# Side-chain replacements in a minibinder against an Aquificota phosphoribosyltransferase

The binder covers a patch of loops and helices on a phosphoribosyltransferase from Aquificota. A loop tryptophan and a helical phenylalanine lie there among aliphatic, polar and acidic side chains.

Target sequence: MFKDREEAGKLLAQALAPVIDYSARPIVLAIPRGGIPVAYQIAKTLKIPMSIVVVRKLGLPWNEEAGFGAVDPTGTAYYEESVLRFLSPEDVKKVLEKELKELKERERKFLPEGYPDLRGRQVIIVDDGVATGYTAIAAAQFAKKMGAKEVIVAVPVCPVDAKARIAPYVDKFICYYPVSSPHFAVGMFYQDFHQLTDEEALSYIRKAKEEGLFEPTSEAGTP

Starting binder, 64 residues: MSKLELFGLDDMSDDEIIEFFYEGLAASREFNRRYGKTASRRAKRAHNLFNINLIEAIREFADR

The predicted pose of the binder on its target:
């Protein structure tokens, strides 16, 4: 049981420490919004930079929570094929177009200076937890496409079966607290799991920038 | 309990299960169309759980 996302990030940093390769210019990428406080604590604790990776879950038009895939910043969709067969092509297209528009809006807000260069780097994808894994997979595939040397997905809490779903898409999967419950929701493992506002997320990003932890850096552009 | 067992599908033929998935998605879309704005918070939560469990049952079926 975590107090909040900051505590979860501190604990996850402990699990990450042994696998960080400082010679590979490691970087933490947060899946917004909930991953941002977690990533900030990891970056601060381990003294590595952070940034954001915007991915969006693809859910039923009438229920976003019932997901069948995700879309990455390049517009590539990753579908659960077994579910896709039951959906109309028109609904899938409509959801994809909507979510890609939302993705671009979120990028403009949280990542106005664009993505950092990931080529040759150890990339650690972080969220406040994982349930199905679609967004983590989309983020990992994006990092690989952008030239990452190694891609790790790391989360504070997950169902025990998440490893099998995510492992084919990453070099390592780290879950601090794997759970074998028939009923799983990430928020069940947090005392404080309030929905982060954009303003709260931006305040963490601003703090990271002020502390020299966020990439890309503004203006100077170099260490 | 598996999601196939939750829906009472574990004794049905593959064709019957597939038809259930199509019918369940259609019913859920129709529920949202008719009641999405007016349903109580409890009814919306139940509909949300139905959709999540239905998708999970589809995944379980595919893994058989």

All structures and effects on binding described here are computed predictions, not laboratory measurements.

At the start, the binder's helix 2 rests against target Leu60, Trp62 and Phe86, while helix 3 runs from the Trp62 loop to target Glu80, Val83 and Tyr134. Each mutant is made from the best design so far.

## N51Y

The binder with N51Y is predicted to underperform the starting design. On helix 3, Asn51 lies against target Leu60 and Asn63 and hydrogen-bonds to Trp62. Tyrosine bonds to the backbone of target Ala66 instead, and binder Leu25 and Ser28 lose some packing, suggesting that the ring disturbs the fit. Asn51 stays.

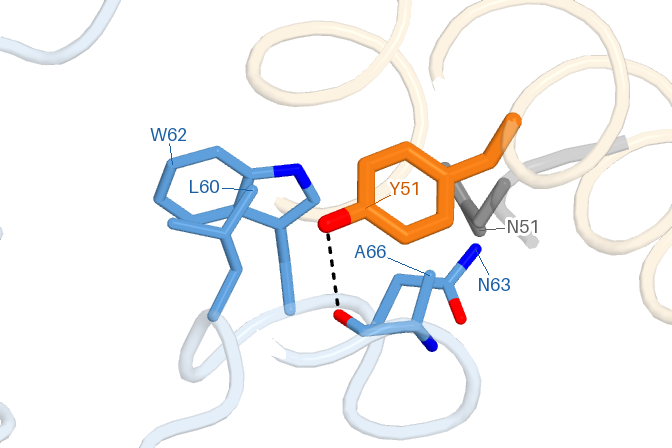
N51Y, with the old side chain gray, the new one orange, and target Leu60, Trp62, Asn63 and Ala66 blue. Here and below, any dashes link polar atoms that lie close in one sampled model; the text counts only contacts that most of the models share.

## Y22F

The Y22F mutant, modelled with the target, is seemingly no different as a binder. This helix 2 ring still meets target Phe86 but loses its hydrogen bond to the Arg85 backbone, so the hydroxyl appears dispensable. Tyr22 is retained.

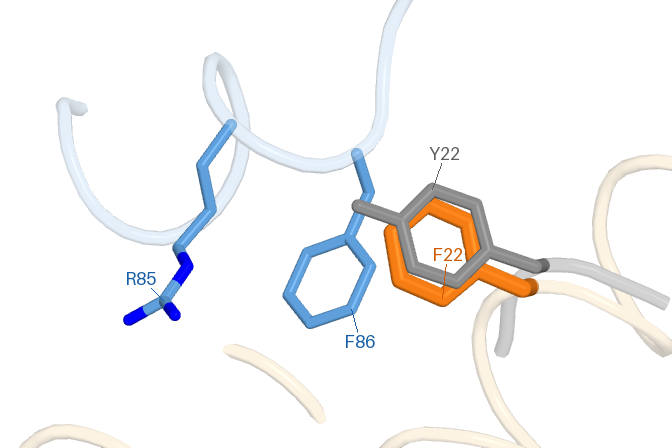
Y22F beside target Arg85 and Phe86.

## R29F

For R29F, we'd expect weaker binding than for the best design so far. Arg29, on helix 2, leans on target Trp62 and forms a salt bridge with Asp91. Phenylalanine cannot supply that charge, a plausible cost, although the mutant's placement is too uncertain to assign contacts. Arg29 stays.

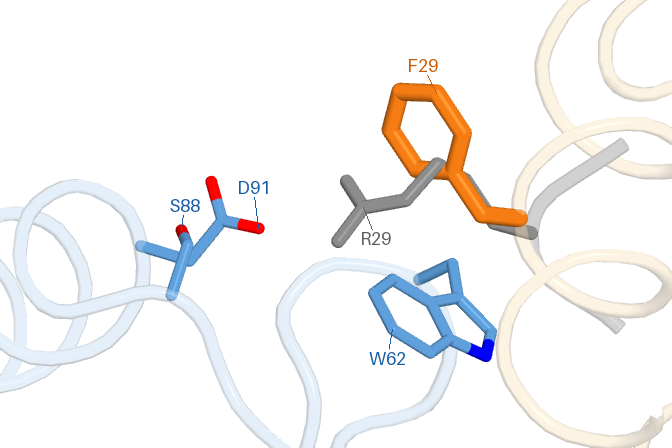
R29F with target Trp62, Ser88 and Asp91.

## N32D

Next to the best design so far, N32D is predicted to bind about equally well. Amide and acid both touch target Trp62 from helix 2. Elsewhere, binder Ile58 reaches target Ser82 while binder Leu25 leaves target Leu60. The charge seems tolerated, but the replacement is not kept.

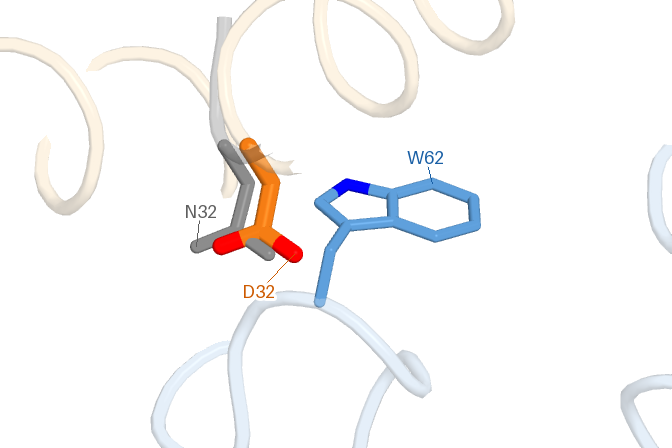
N32D beside target Trp62.

## H47F

The binder with H47F roughly matches the best design so far in predicted binding. His47, on helix 3, only grazes target Trp62 and Asn63. Phenylalanine settles against Trp62, yet the added contact brings no evident benefit, and His47 remains.

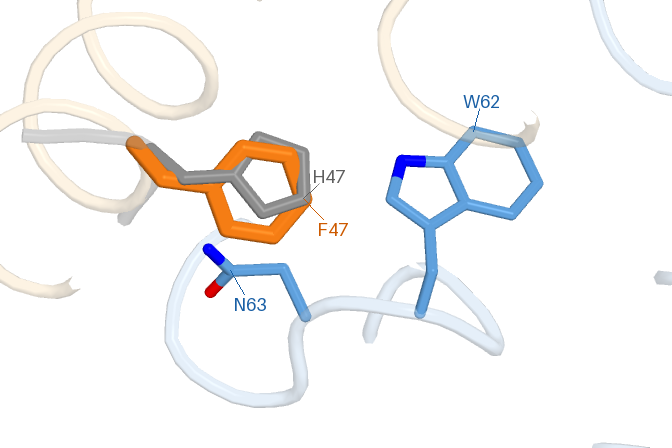
H47F near target Trp62 and Asn63.

## I55V

Modelled in complex, the I55V mutant seems about as good a binder as the best design so far. Valine preserves this helix 3 position's contact with target Val83 and also meets Leu60. A slightly smaller branched hydrophobe apparently suffices, though Ile55 is retained.

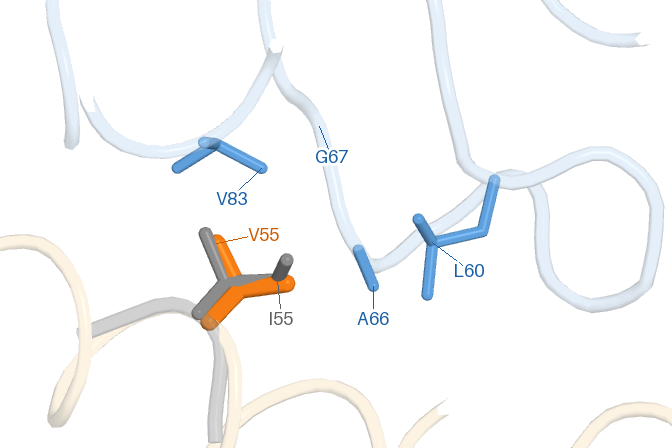
I55V among target Leu60, Ala66, Gly67 and Val83.

## I58Y

For I58Y, we'd expect far weaker binding than for the best design so far. Ile58, on helix 3, nestles against target Val83 and Phe86. With tyrosine, no reliable bound arrangement emerges. The larger, polar-tipped ring may not fit there, and Ile58 stays.

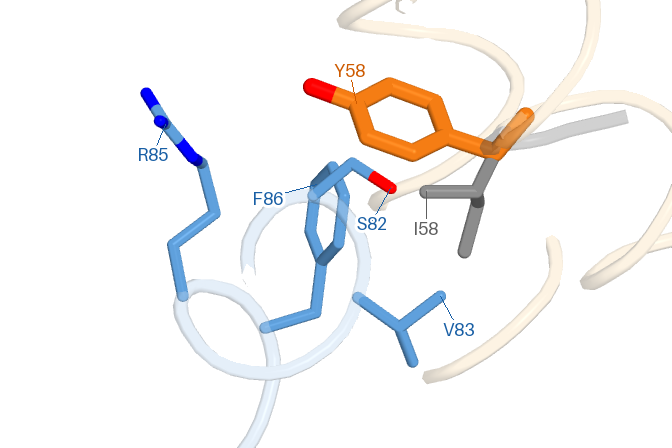
I58Y with target Ser82, Val83, Arg85 and Phe86.

## R59K

Next to the best design so far, R59K is predicted to bind better. Arg59, on helix 3, contacts target Glu80 and Tyr134 and hydrogen-bonds to Tyr134 and the Gly67 backbone. Lysine keeps only the Glu80 contact and the Tyr134 bond.

Meanwhile, binder His47 gains a hydrogen bond to target Asn63, binder Ile58 meets target Ser82, and binder Leu25 leaves target Leu60. The smaller cation may let helix 3 seat more comfortably. R59K is carried forward.

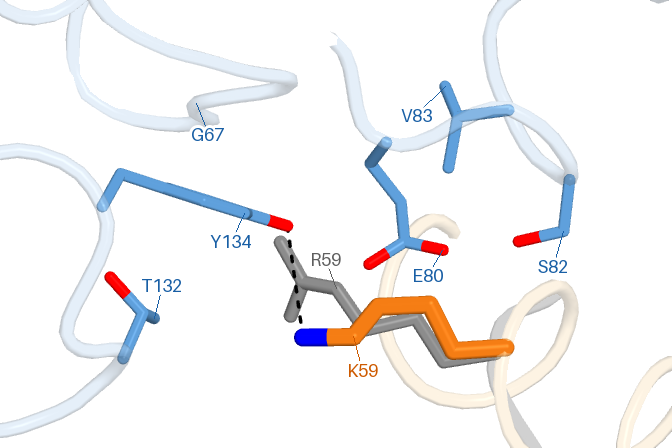
R59K with target Gly67, Glu80 and Tyr134 among its neighbours.

## R29A

The binder with R29A is predicted to underperform the best design so far, which now carries Lys59. Alanine still touches target Trp62 but gives up the Asp91 salt bridge. Binder His47 loses its bond to target Asn63 and binder Asn48 leaves target Glu65, although Lys59 gains target Val83. Together with R29F, this suggests that the charge pair matters. Arg29 stays.

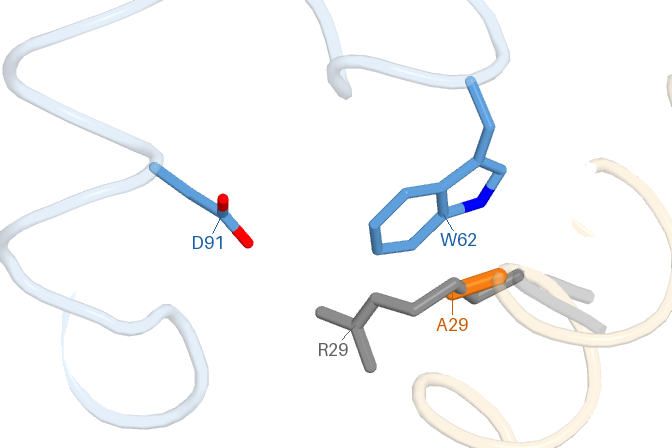
R29A beside target Trp62 and Asp91.

## S28K

The modelled S28K mutant is seemingly a much weaker binder than the best design so far. Ser28, on helix 2, hydrogen-bonds to target Trp62, whereas the lysine mutant cannot be placed with confidence. A long, charged side chain may be hard to accommodate so near the indole. The replacement is dropped.

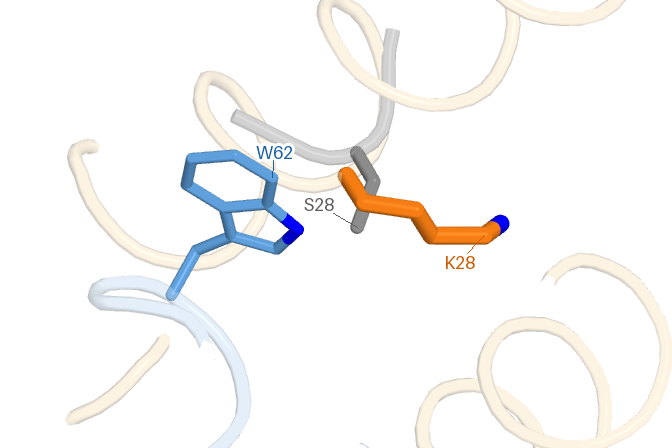
S28K beside target Trp62.

## S28A

For S28A, we'd expect stronger binding than for the best design so far. Alanine trades serine's hydrogen bond for nonpolar contact with target Trp62, and binder His47 now also rests against target Asn63. A methyl group probably suits this spot by the indole better than a hydroxyl does. S28A joins R59K.

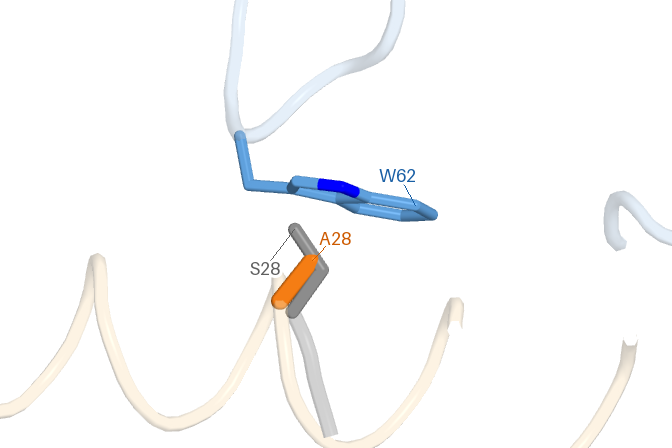
S28A beside target Trp62.

## A28R

Next to the R59K+S28A design, A28R is predicted to bind worse. Arginine still contacts target Trp62, but binder His47 abandons target Asn63 and bonds to the Trp62 backbone. As with lysine, length and charge seem unwelcome here. Ala28 stays.

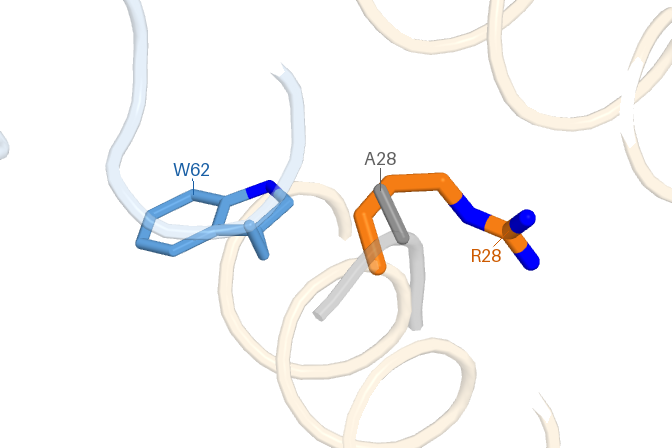
A28R beside target Trp62.

## E56D

The binder with E56D is expected to roughly match the best design so far. Glu56, on helix 3, merely brushes target Thr132, and the shorter aspartate makes no lasting contact. The position appears to contribute little, and Glu56 remains.

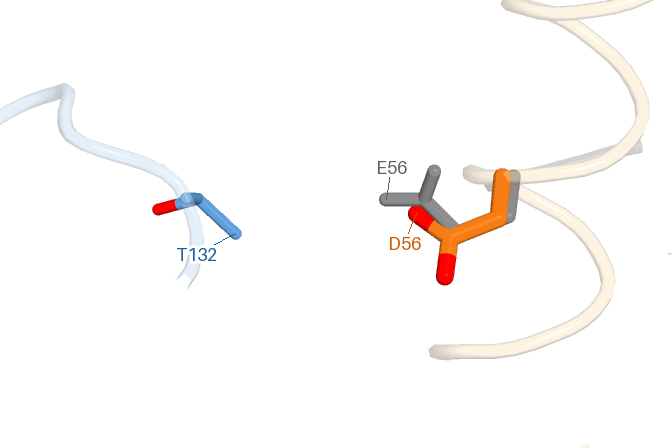
E56D near target Thr132.

## N51Q

The N51Q mutant, modelled with the target, is seemingly a weaker binder than the best design so far. Glutamine keeps the hydrogen bond to target Trp62 and adds one to Asn63, but leaves Leu60. Binder His47 parts from target Asn63, and binder Ile52 from target Glu65. New hydrogen bonds from binder Tyr22 and Asn48, to the target's Arg85 backbone and Glu65 respectively, apparently do not compensate. Asn51 stays.

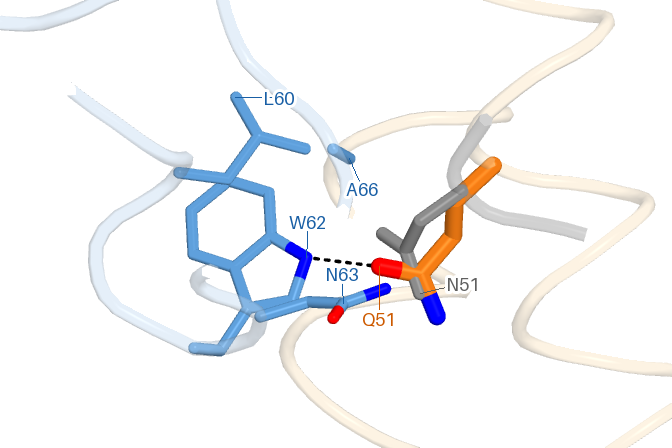
N51Q among target Leu60, Trp62, Asn63 and Ala66.

## I55K

For I55K, we'd expect binding far below that of the best design so far. Ile55 sits against target Leu60 and Val83. Lysine keeps Val83 and bonds to the Gly67 backbone, but loses Leu60. Binder His47 also lets go of target Asn63, and binder Lys59 of target Tyr134. Since valine is tolerated, the likely problem is placing a charge in a hydrophobic patch. Ile55 stays.

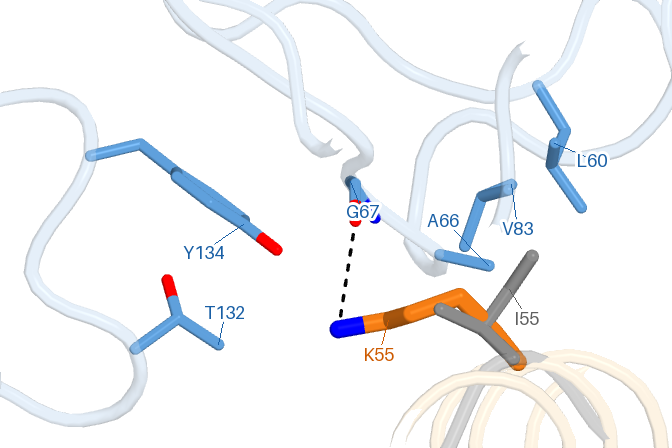
I55K with target Leu60, Gly67, Val83 and Tyr134 among its neighbours.

## L25F

Next to the best design so far, L25F is predicted to bind better. From helix 2, leucine touches target Trp62 and Phe86. Phenylalanine keeps both and extends to Leu60, Val83 and Leu87, probably filling the hydrophobic space between the target's loop and helix. Binder Ile55 gains target Ala66, while binder Ile52 leaves target Glu65 and Lys59 loses its bond to target Tyr134. L25F is carried forward.

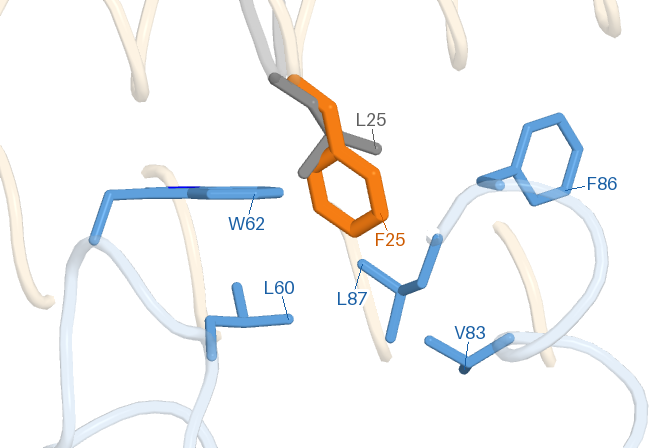
L25F among target Leu60, Trp62, Val83, Phe86 and Leu87.

## I52M

The binder with I52M is predicted to be on par with the R59K+S28A+L25F design. Both side chains reach from helix 3 to target Ala66, and the more flexible methionine finds no new partner. Ile52 is retained.

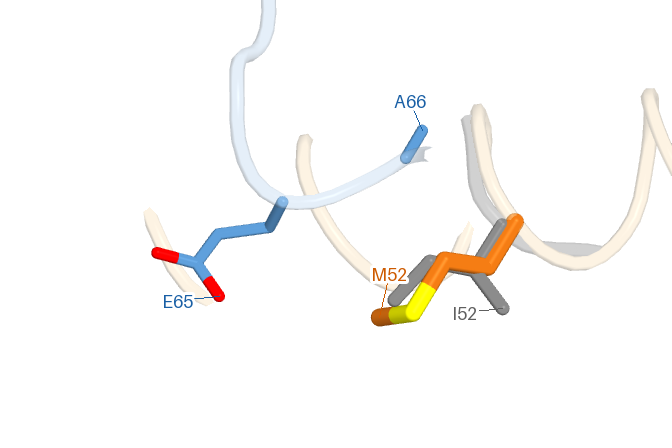
I52M beside target Glu65 and Ala66.

## N51D

Modelled in complex, the N51D mutant seems a weaker binder than the best design so far. Aspartate preserves asparagine's contacts and adds a hydrogen bond to target Asn63, but binder His47 loses its hold on target Trp62 and Asn63. That loss, or the cost of partly burying a charge, may explain the result. Asn51 stays.

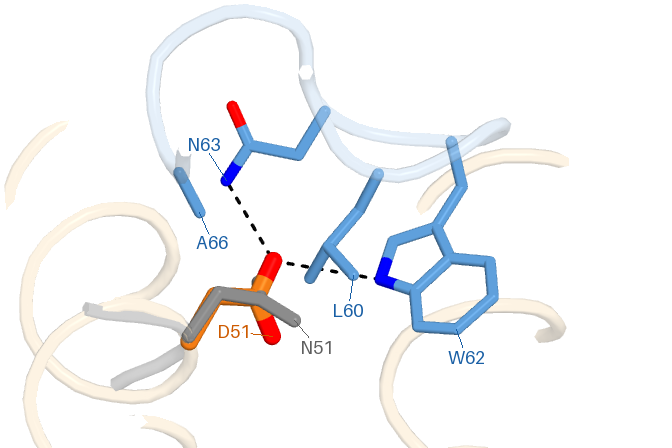
N51D among target Leu60, Trp62, Asn63 and Ala66.

## What this target wants from a binder

The best design overall is L25F+S28A+R59K. It is predicted to bind far better than the start, and its interface is modelled with confidence.

Final sequence: MSKLELFGLDDMSDDEIIEFFYEGFAAAREFNRRYGKTASRRAKRAHNLFNINLIEAIKEFADR

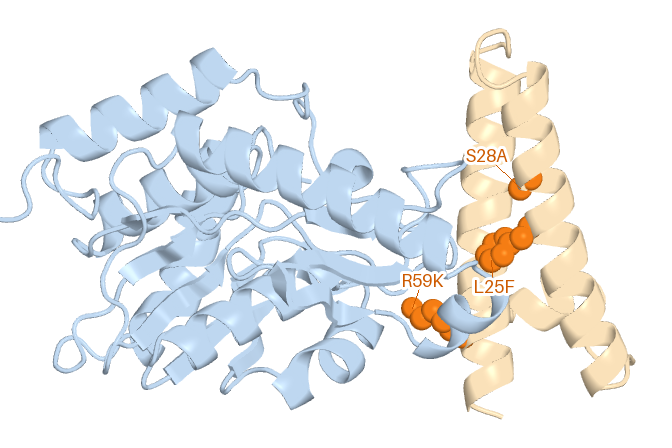
The whole complex, with the target pale blue, the binder pale orange and the L25F+S28A+R59K side chains as orange spheres.

The predictions favor a hydrophobic centre. Binder Phe25 spans target Leu60, Trp62, Val83, Phe86 and Leu87, supported by isoleucine or valine at binder position 55 and isoleucine at 58. Binder Ile18, Phe21 and an aromatic residue at 22 gather around target Phe86, while a small, nonpolar residue at 28 suits target Trp62.

Around that centre, they favor binder Arg29 paired with target Asp91, lysine over arginine at 59 beside target Glu80, and binder Asn51 against the Trp62 loop, where a short, neutral amide fares better than every alternative tried. The replacements tried at binder positions 22, 32, 47, 52 and 56 make little predicted difference.

The predictions disfavor long cations at binder position 28, lysine at 55, tyrosine at 58 and removing the charge at 29. An extra hydrogen bond is a poor guide on its own: N51Q, N51D and I55K each form a new one, yet all are predicted to bind more weakly.